Mutations in a helical minibinder against a Streptomyces beta-hydroxylase domain protein

The starting design was a 65-residue minibinder with two helices set against an aspartyl/asparaginyl beta-hydroxylase domain-containing protein from Streptomyces.

Starting design: MDEEELKKAFKRVKKRVIRVFREETDDDDDDDDESIRRLEKMVDRAFDKFLGRYERRRRRERRER

Target, possibly a single domain of the protein: MEAFEAAHPVIKEELAAAWAGRRGVFSDYEHYLTRQEDWQALYLYRGGGMVADAADTVPTAYKVLEECAVGTEKICPLLESHFSTLLPGAVIAPHCDLWNFSINLHLAVEIPEGCSITVAGEKRSWEEGRCLLFDYSFEHEARNGGSRPRTCLLVDLWHPETTVPERRALTVLITEIRRLMGDL

Backbone model:
């Protein structure tokens, strides 16, 4: 977490540059929980590996993620890491994520006034440049009630209570579930 | 894929998940009951959530058609 916080000023600059060119680098985040264009993503880690295009677009975020989450095997290879941008007025309805073996690291990259997140009925707040950990297997919701985009860098980590044998077994589970969903 | 085929596939996946776990713990019986129950609960809960999400998506797609 400290490495992400230390890099925040540079990551914020990289985000600003990427956002300015967003037609080529950000995509709509496909999710049933909000309107299509209200939630956008720039992926850094997906499908068990780093996203090569991110190295040029957000090089510091890429390097910190690679060194501190991927290289330390803390990242969950079954999930993703991305910049998650909520446009003004966006609401993510109450829901639970599918998996109970992960925890979500958020680096608050740019947080305008009027943003909120609630997890397990407990309202939380971000502070720019600081990391928070959330367990999204509990019910959660988010909103950007402000007038500017809100962006966090999300890193999906193995839940700290998981053991190495469990992680290897769960890798089989998720690999096969994704094959059932995607191959068909 | 229909729901029944999905449940059958999941039973096979669950067996494989448990086998991998046992291999990683070197077939030790000392910690198996509690550790296996914990893993089984995680696997079962993940599948229940997956199945619920799958059913909601199918209902939405039918309504749109």
């Amino acid at each position: 977490m400290e490495a992400f916080e230390a890099a925040h000023p540079v990551i914020k600059e990289e985000l600003a540059a990427a956002w300015a060119g967003r037609r080529g680098v950000f995509s709509d985040y496909e999710h049933y929980l909000t309107r299509q264009e209200d939630w956008q993503a720039l992926y850094l880690y997906r499908g068990g590996g780093m996203v090569a295009d991110a190295a040029d677009t957000v090089p510091t975020a890429y390097k910190v993620l690679e060194e501190c989450a991927v290289g330390t095997e803390k990242i969950c290879p079954l999930l993703e890491s991305h910049f998650s941008t909520l446009l003004p007025g966006a609401v993510i309805a109450p829901h639970c994520d599918l998996w109970n073996f992960s925890i979500n690291l958020h680096l608050a990259v740019e947080i305008p006034e009027g943003c909120s997140i609630t997890v397990a009925g407990e309202k939380r707040s971000w502070e720019e440049g600081r990391c928070l950990l959330f367990d999204y297997s509990f019910e959660h919701e988010a909103r950007n009630g402000g007038s500017r985009p809100r962006t966090c860098l999300l890193v999906d980590l193995w839940h700290p209570e998981t053991t190495v044998p469990e992680r290897r077994a769960l890798t089989v589970l998720i690999t096969e579930i994704r094959r059932l969903m995607g191959d068909l | 894929m229909d729901e029944e085929e999905l449940k059958k596939a999941f039973k096979r996946v669950k067996k494989r998940v448990i086998r991998v776990f046992r291999e990683e713990t070197d077939d030790d019986d000392d910690d198996d009951d509690e550790s296996i129950r914990r893993l089984e609960k995680m696997v079962d809960r993940a599948f229940d959530k997956f199945l619920g999400r799958y059913e909601r998506r199918r209902r939405r797609e039918r309504r749109e058609r």

The binder's first helix lay along a largely nonpolar helical stretch of the target, from Pro165 to Met181. Its second helix met the same stretch and reached the target loop around Leu98 and Trp99. Binder Arg16, Glu24 and Arg38 formed salt bridges with target Glu176, Arg168 and Glu166, respectively.

All structures were predicted, and the binding outcomes were computed from them rather than measured. Each candidate carried two mutations and was compared with the template, the best design up to that point.

1. F10V and R16Q altered the first helix, where Phe10 grazed target Leu173 and Arg16 lay against target Val172 while pairing with Glu176. Predicted binding held about level, and the template was kept. Val10 had no stable contact, and Gln16 retained Val172 without the salt bridge. That bridge may have been dispensable, or offset by new packing of binder Phe47 against target Leu173 and Ile177.

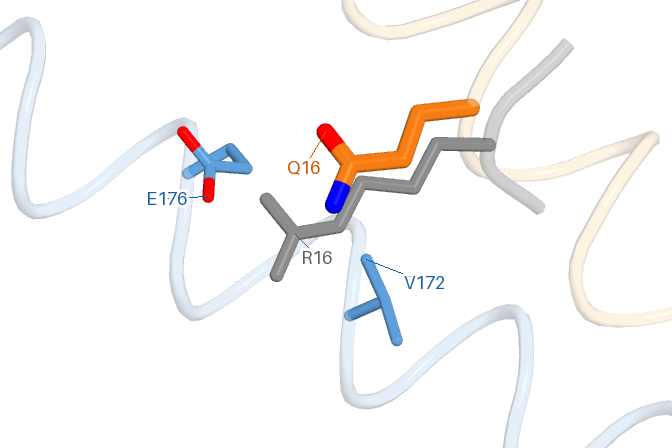
R16Q beside target Val172 and Glu176, with the old side chain in gray, the new one in orange and target residues in blue. Only one of the repeated predictions is pictured each time, with dashes for its possible hydrogen bonds; a bond that most other predictions lack is treated as absent in the text.

2. L39M and R56N changed the second helix, where Leu39 rested on target Leu170 and Arg56 brushed target Tyr32. The computed effect on binding was negligible, and neither was retained. Met39 extended to target Glu166 and Ala169 as well, while Asn56 made no lasting contact. Wider coverage by a flexible side chain was apparently not enough in this pairing.

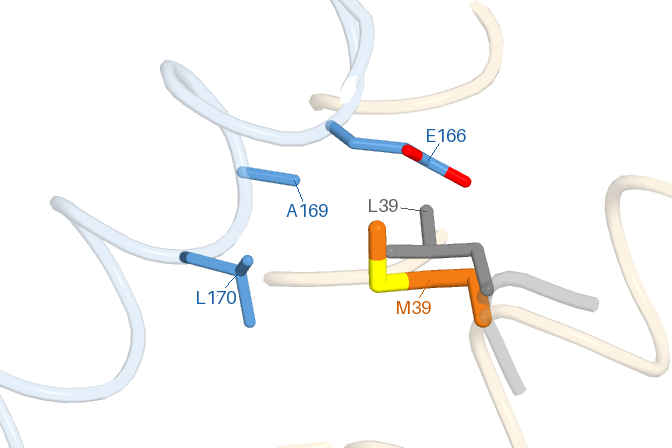
L39M with target Glu166, Ala169 and Leu170.

3. E24F replaced a first-helix glutamate that touched target Pro165 and paired with Arg168, and R45D replaced a second-helix arginine that skimmed target Asn100 and Ser137. For this candidate, predicted affinity stayed about level, leaving the template unchanged. Phe24 kept the packing without the salt bridge, Asp45 only grazed Asn100, and binder Leu6 reached target Leu180. The charge pair at position 24 thus seemed unessential.

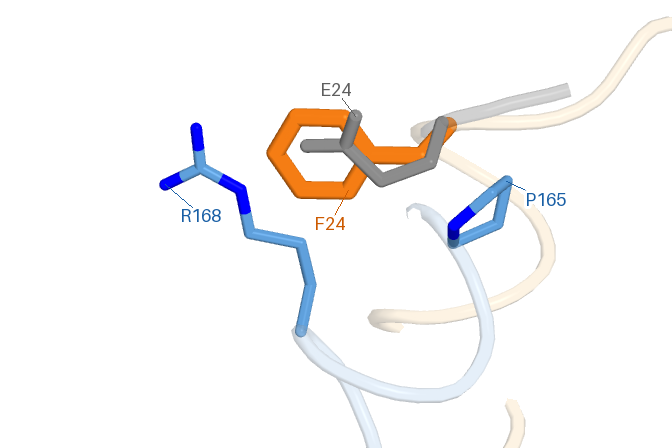
E24F with target Pro165 and Arg168.

4. L39F and F50T both fell in the second helix, where Leu39 met target Leu170 and Phe50 met target Ile177 and Met181. The binding prediction was a gain, and this candidate became the template. Phe39 covered target Glu166, Ala169 and Leu170. Thr50 kept Met181, which binder Leu6 and Tyr54 now also reached, and binder Met42 shifted from target Asn100 to Phe101. A rigid ring at 39 and less bulk at 50 may have seated the helices better, although neither mutation was tested alone.

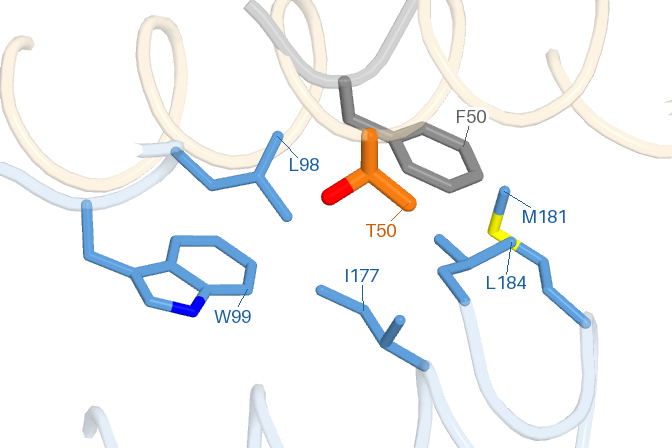
F50T with target Leu98, Trp99, Ile177, Met181 and Leu184.

5. F10Y added a hydroxyl to Phe10, which had no stable target contact in this template, and R45Q neutralized Arg45, which lightly touched target Asn100. Under these mutations, modelled affinity went down, and both were dropped. Tyr10 grazed target Leu173 and Gln45 hydrogen-bonded to Asn100, while binder Met42 exchanged target Phe101 for Leu170. The contacts did not clearly explain the loss, but showed that an added hydrogen bond need not bring a better prediction.

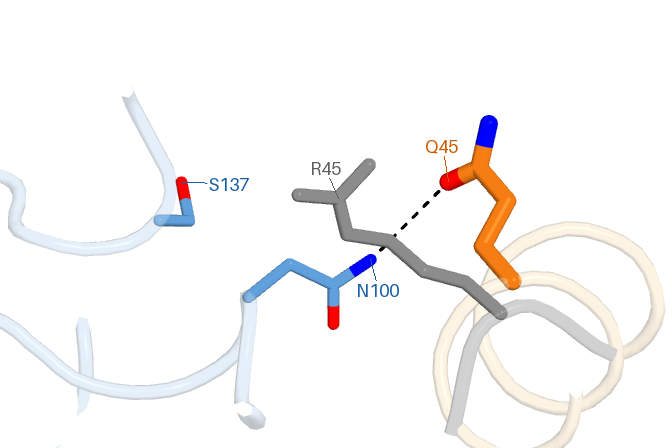
R45Q with target Asn100 and Ser137.

6. F39R put a charge in place of the ring lying on target Glu166, Ala169 and Leu170, and L51A shortened a second-helix leucine at the fringe of target Met181. Predicted binding worsened sharply, and the template stood. The binder could no longer be placed reliably. Burying arginine against nonpolar residues may have been costly despite the nearby glutamate, and removing Leu51 may have loosened the binder's own fold.

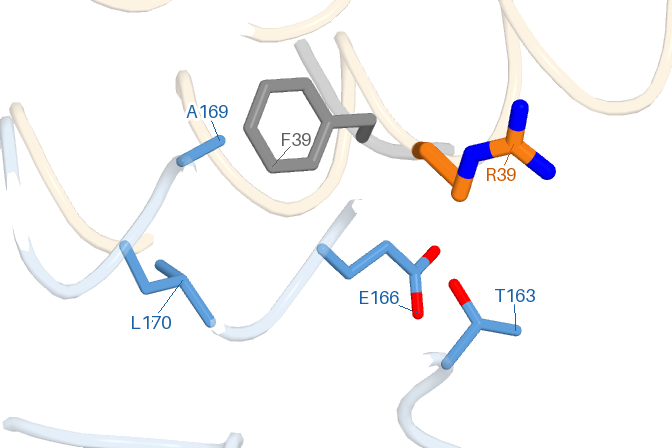
F39R with target Thr163, Glu166, Ala169 and Leu170.

7. V17I enlarged a first-helix valine seated among target Ala169, Val172 and Leu173, and M42T shortened the second-helix methionine touching target Phe101. The computed effect on binding was strongly unfavorable, and the candidate was discarded. No dependable arrangement of the complex emerged. An extra carbon may have crowded position 17, or threonine may have fallen short of Phe101.

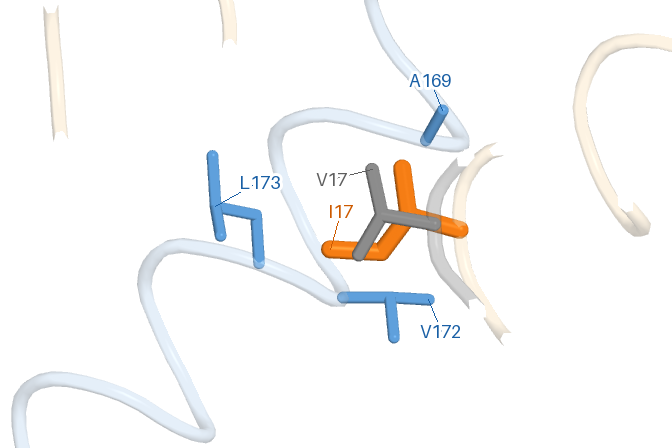
V17I with target Ala169, Val172 and Leu173.

8. V17S and F21T placed small polar residues in the first helix, where Val17 met target Ala169, Val172 and Leu173 and Phe21 covered target Pro165 and Glu166. Predicted affinity fell far below that of the template, which was kept. The binder's position became uncertain, plausibly because neighboring helical turns both lost nonpolar surface that had faced the target.

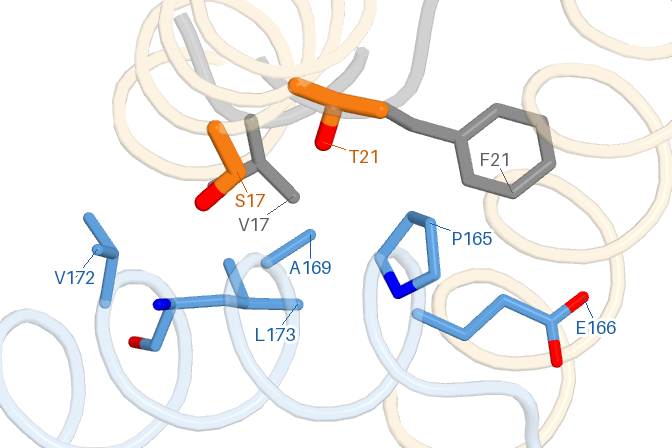
V17S and F21T with target Pro165, Glu166, Ala169, Val172 and Leu173.

9. L6E introduced an acid where Leu6, early in the first helix, lay against target Leu180 and Met181, and L51V trimmed the leucine that brushed Met181. The binding prediction was a large loss, so neither was carried forward. No trustworthy binding mode was found. A carboxylate would be expected to suit this nonpolar patch poorly, though valine, a weaker helix former than leucine, could also have contributed.

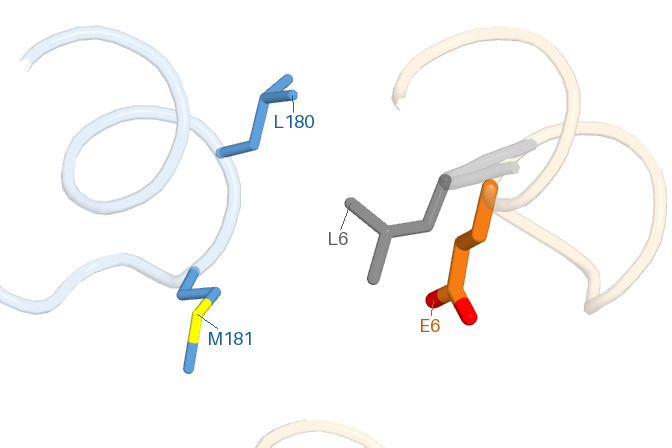
L6E with target Leu180 and Met181.

10. R16L removed the arginine paired with target Glu176, and A46V enlarged a second-helix alanine resting on target Trp99. Under these mutations, modelled affinity went up, and the candidate became the template. Leu16 lay against target Val172, and Val46 spanned target Trp99 and Leu173, although binder Met42 lost target Phe101. Added nonpolar packing probably outweighed the salt bridge, with each mutation's share unresolved.

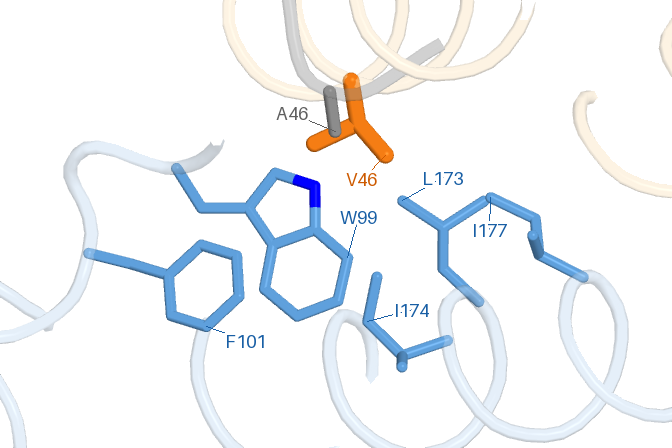
A46V with target Trp99, Phe101, Leu173, Ile174 and Ile177.

11. R45E and K49R changed the second helix opposite the target loops, where Arg45 skimmed target Asn100 and Lys49 leaned on target Leu98. Predicted binding improved, and both entered the template. Glu45 packed against Asn100 and hydrogen-bonded to it. Arg49 kept Leu98, touched target Ser137 and bonded to the backbones of target Asp97 and Ser137. The backbone of binder Met42 also bonded to Asn100, while binder Val46 and Thr50 reached target Phe101 and Leu98, respectively. Together the mutations appeared to secure the loops, a task suited to arginine's multiple hydrogen-bond donors.

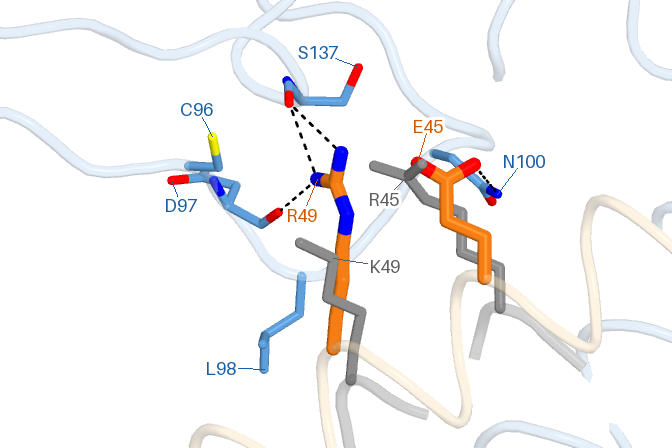
K49R and R45E with target Cys96, Asp97, Leu98, Asn100 and Ser137.

12. L6N and L16F replaced first-helix leucines that touched target Met181 and Val172, respectively. The computed effect on binding was unfavorable, and the template was retained. Asn6 had no persistent contact, and Phe16 reached only Val172 despite its size. Lost nonpolar packing at position 6 was a plausible cause, though a cost from the ring could not be excluded.

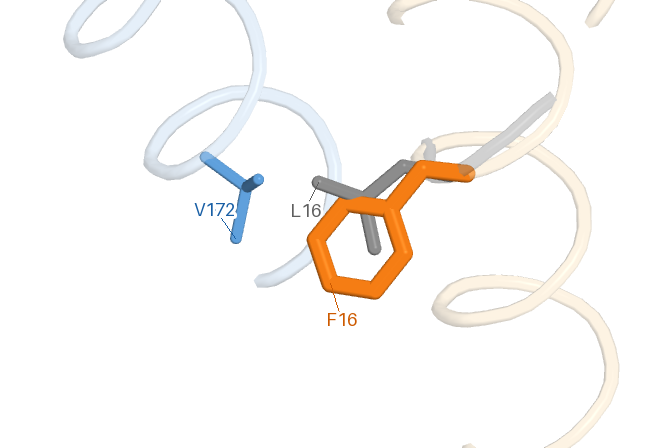
L16F with target Val172.

13. F10L reduced Phe10, which by now lay on target Leu180 and Met181, and E24R reversed the charge of the glutamate beside target Pro165 and Arg168. For this candidate, predicted affinity stayed about level, and neither was adopted. Leu10 only brushed its partners, while Arg24 kept its packing despite the like charge of Arg168. This again suggested that charge at 24 mattered little, perhaps because solvent screened it.

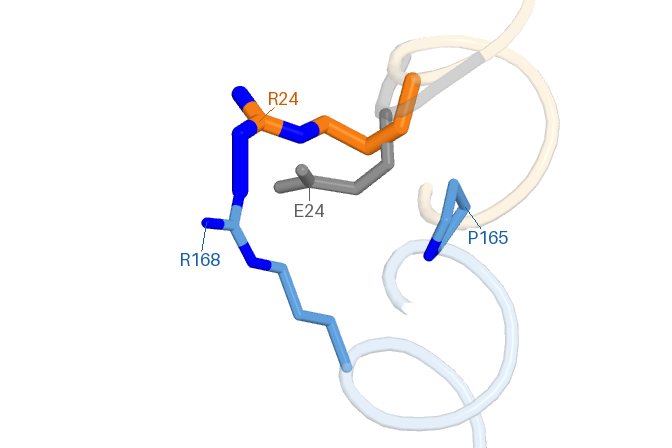
E24R with target Pro165 and Arg168.

14. V13Y and V17L enlarged two first-helix valines, the former against target Glu176 and the latter among target Ala169, Val172 and Leu173. The binding prediction was a large loss, and the template stood. Tyr13 hydrogen-bonded to Glu176 and Leu17 kept the same partners. However, binder Ala9, Leu16 and Val20 lost target Leu180, Val172 and Ala169, respectively, even as the second helix gained contacts. The added bulk may have levered the first helix out of position.

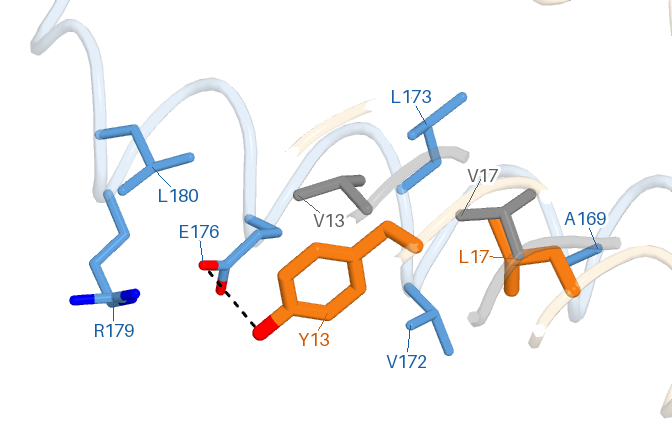
V17L and V13Y with target Ala169, Val172, Leu173, Glu176, Arg179 and Leu180.

15. V17E put an acid in place of the valine facing target Ala169, Val172 and Leu173, and E24D shortened the glutamate that touched target Pro165 and paired with Arg168. Under these mutations, modelled affinity went down steeply, and both were rejected. The complex had no reliable geometry. Since position 24 had accepted more drastic changes, a buried charge at 17 was the likelier cause.

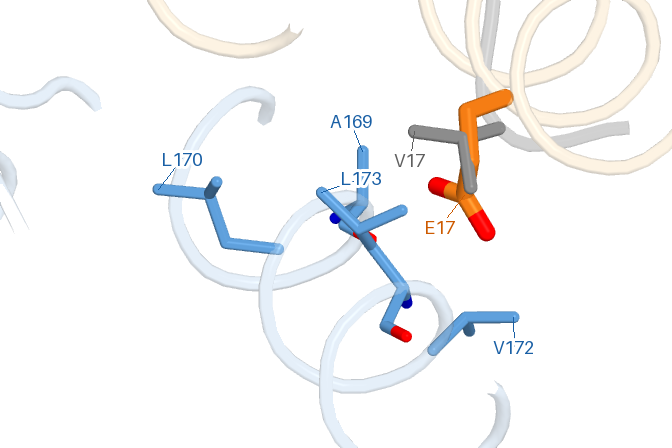
V17E with target Ala169, Leu170, Val172 and Leu173.

16. T50H and Y54F altered the second helix, where Thr50 now touched target Leu98, Trp99, Ile177, Met181 and Leu184, and Tyr54 shared Met181 and Leu184. Predicted binding held roughly steady, and the template was unchanged. Both new residues lost Leu184 but kept their other partners. Binder Arg53 and Arg57 lost hydrogen bonds to the backbones of target Cys96 and Asp183, while binder Leu16 gained target Glu176. The lost loop contacts seemed either minor or compensated.

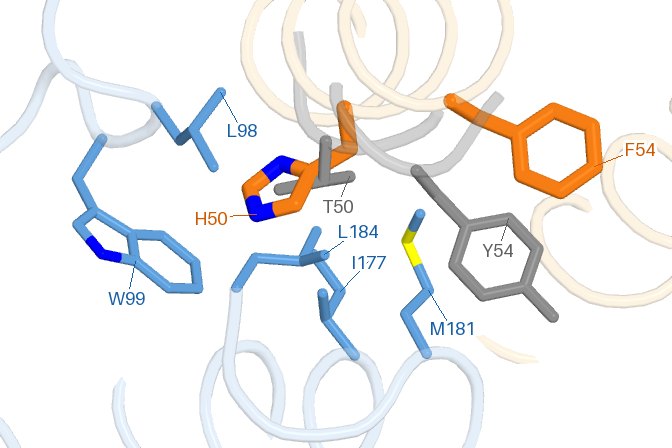
T50H and Y54F with target Leu98, Trp99, Ile177, Met181 and Leu184.

17. V17M lengthened the side chain lodged among target Ala169, Val172 and Leu173, and R38Y replaced the second-helix arginine paired with target Glu166. Predicted affinity fell far below that of the template, which was kept. Met17 lost Val172, Tyr38 only grazed target Glu161 and Glu166, and binder Val46 parted from Leu173. A poor fit at 17, the missing salt bridge or both could have been responsible.

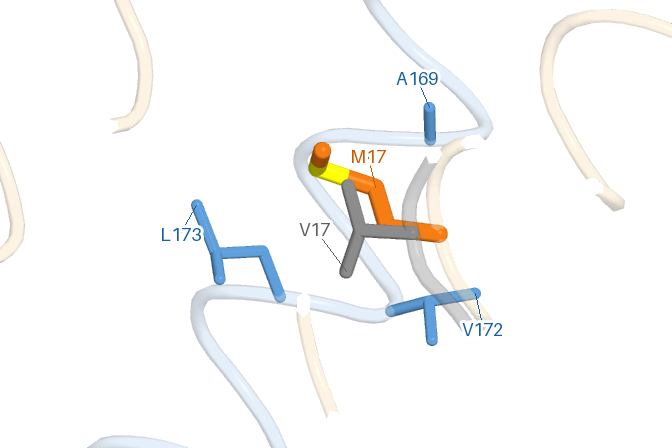
V17M with target Ala169, Val172 and Leu173.

The best design overall was candidate 11, which carried R16L, L39F, R45E, A46V, K49R and F50T. Its predicted binding was far better than that of the starting design, and its interface was modelled with confidence.

Final design: MDEEELKKAFKRVKKLVIRVFREETDDDDDDDDESIRRFEKMVDEVFDRTLGRYERRRRRERRER

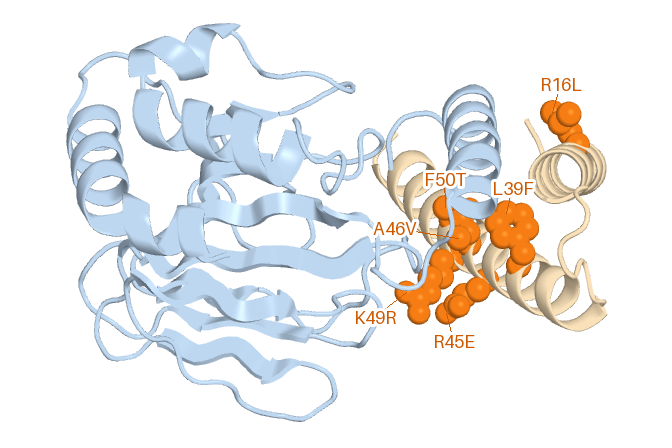
The final complex, with the target in pale blue, the binder in pale orange and the side chains that differ from the start as orange spheres.

Overall, the predictions favored closely fitted nonpolar side chains along the target's helical surface. On the binder, these were valine at 17 against target Ala169, Val172 and Leu173, phenylalanine at 39 over target Leu170, and leucines at 6 and 16 against target Met181 and Val172. Valine at 46 linked that surface to target Trp99, and threonine at 50 fitted nearby, with histidine also tolerated. At the target loops, the predictions favored hydrogen bonding, with binder Glu45 engaging target Asn100 and binder Arg49 engaging the backbones of target Asp97 and Ser137. Because mutations came in pairs, each of these preferences remained an inference.

The predictions argued most consistently against replacing binder Val17, since every candidate with a larger, polar or charged residue there fared far worse. They also disfavored candidates with polar residues at 6, arginine at 39 or shorter side chains at 51. Binder Val13, Phe21, Arg38 and Met42 were changed only alongside Val17, so their own importance was unresolved. The salt bridges at binder positions 16 and 24 appeared expendable, suggesting that snug packing and hydrogen bonds to the loops deserved priority over those charge pairs.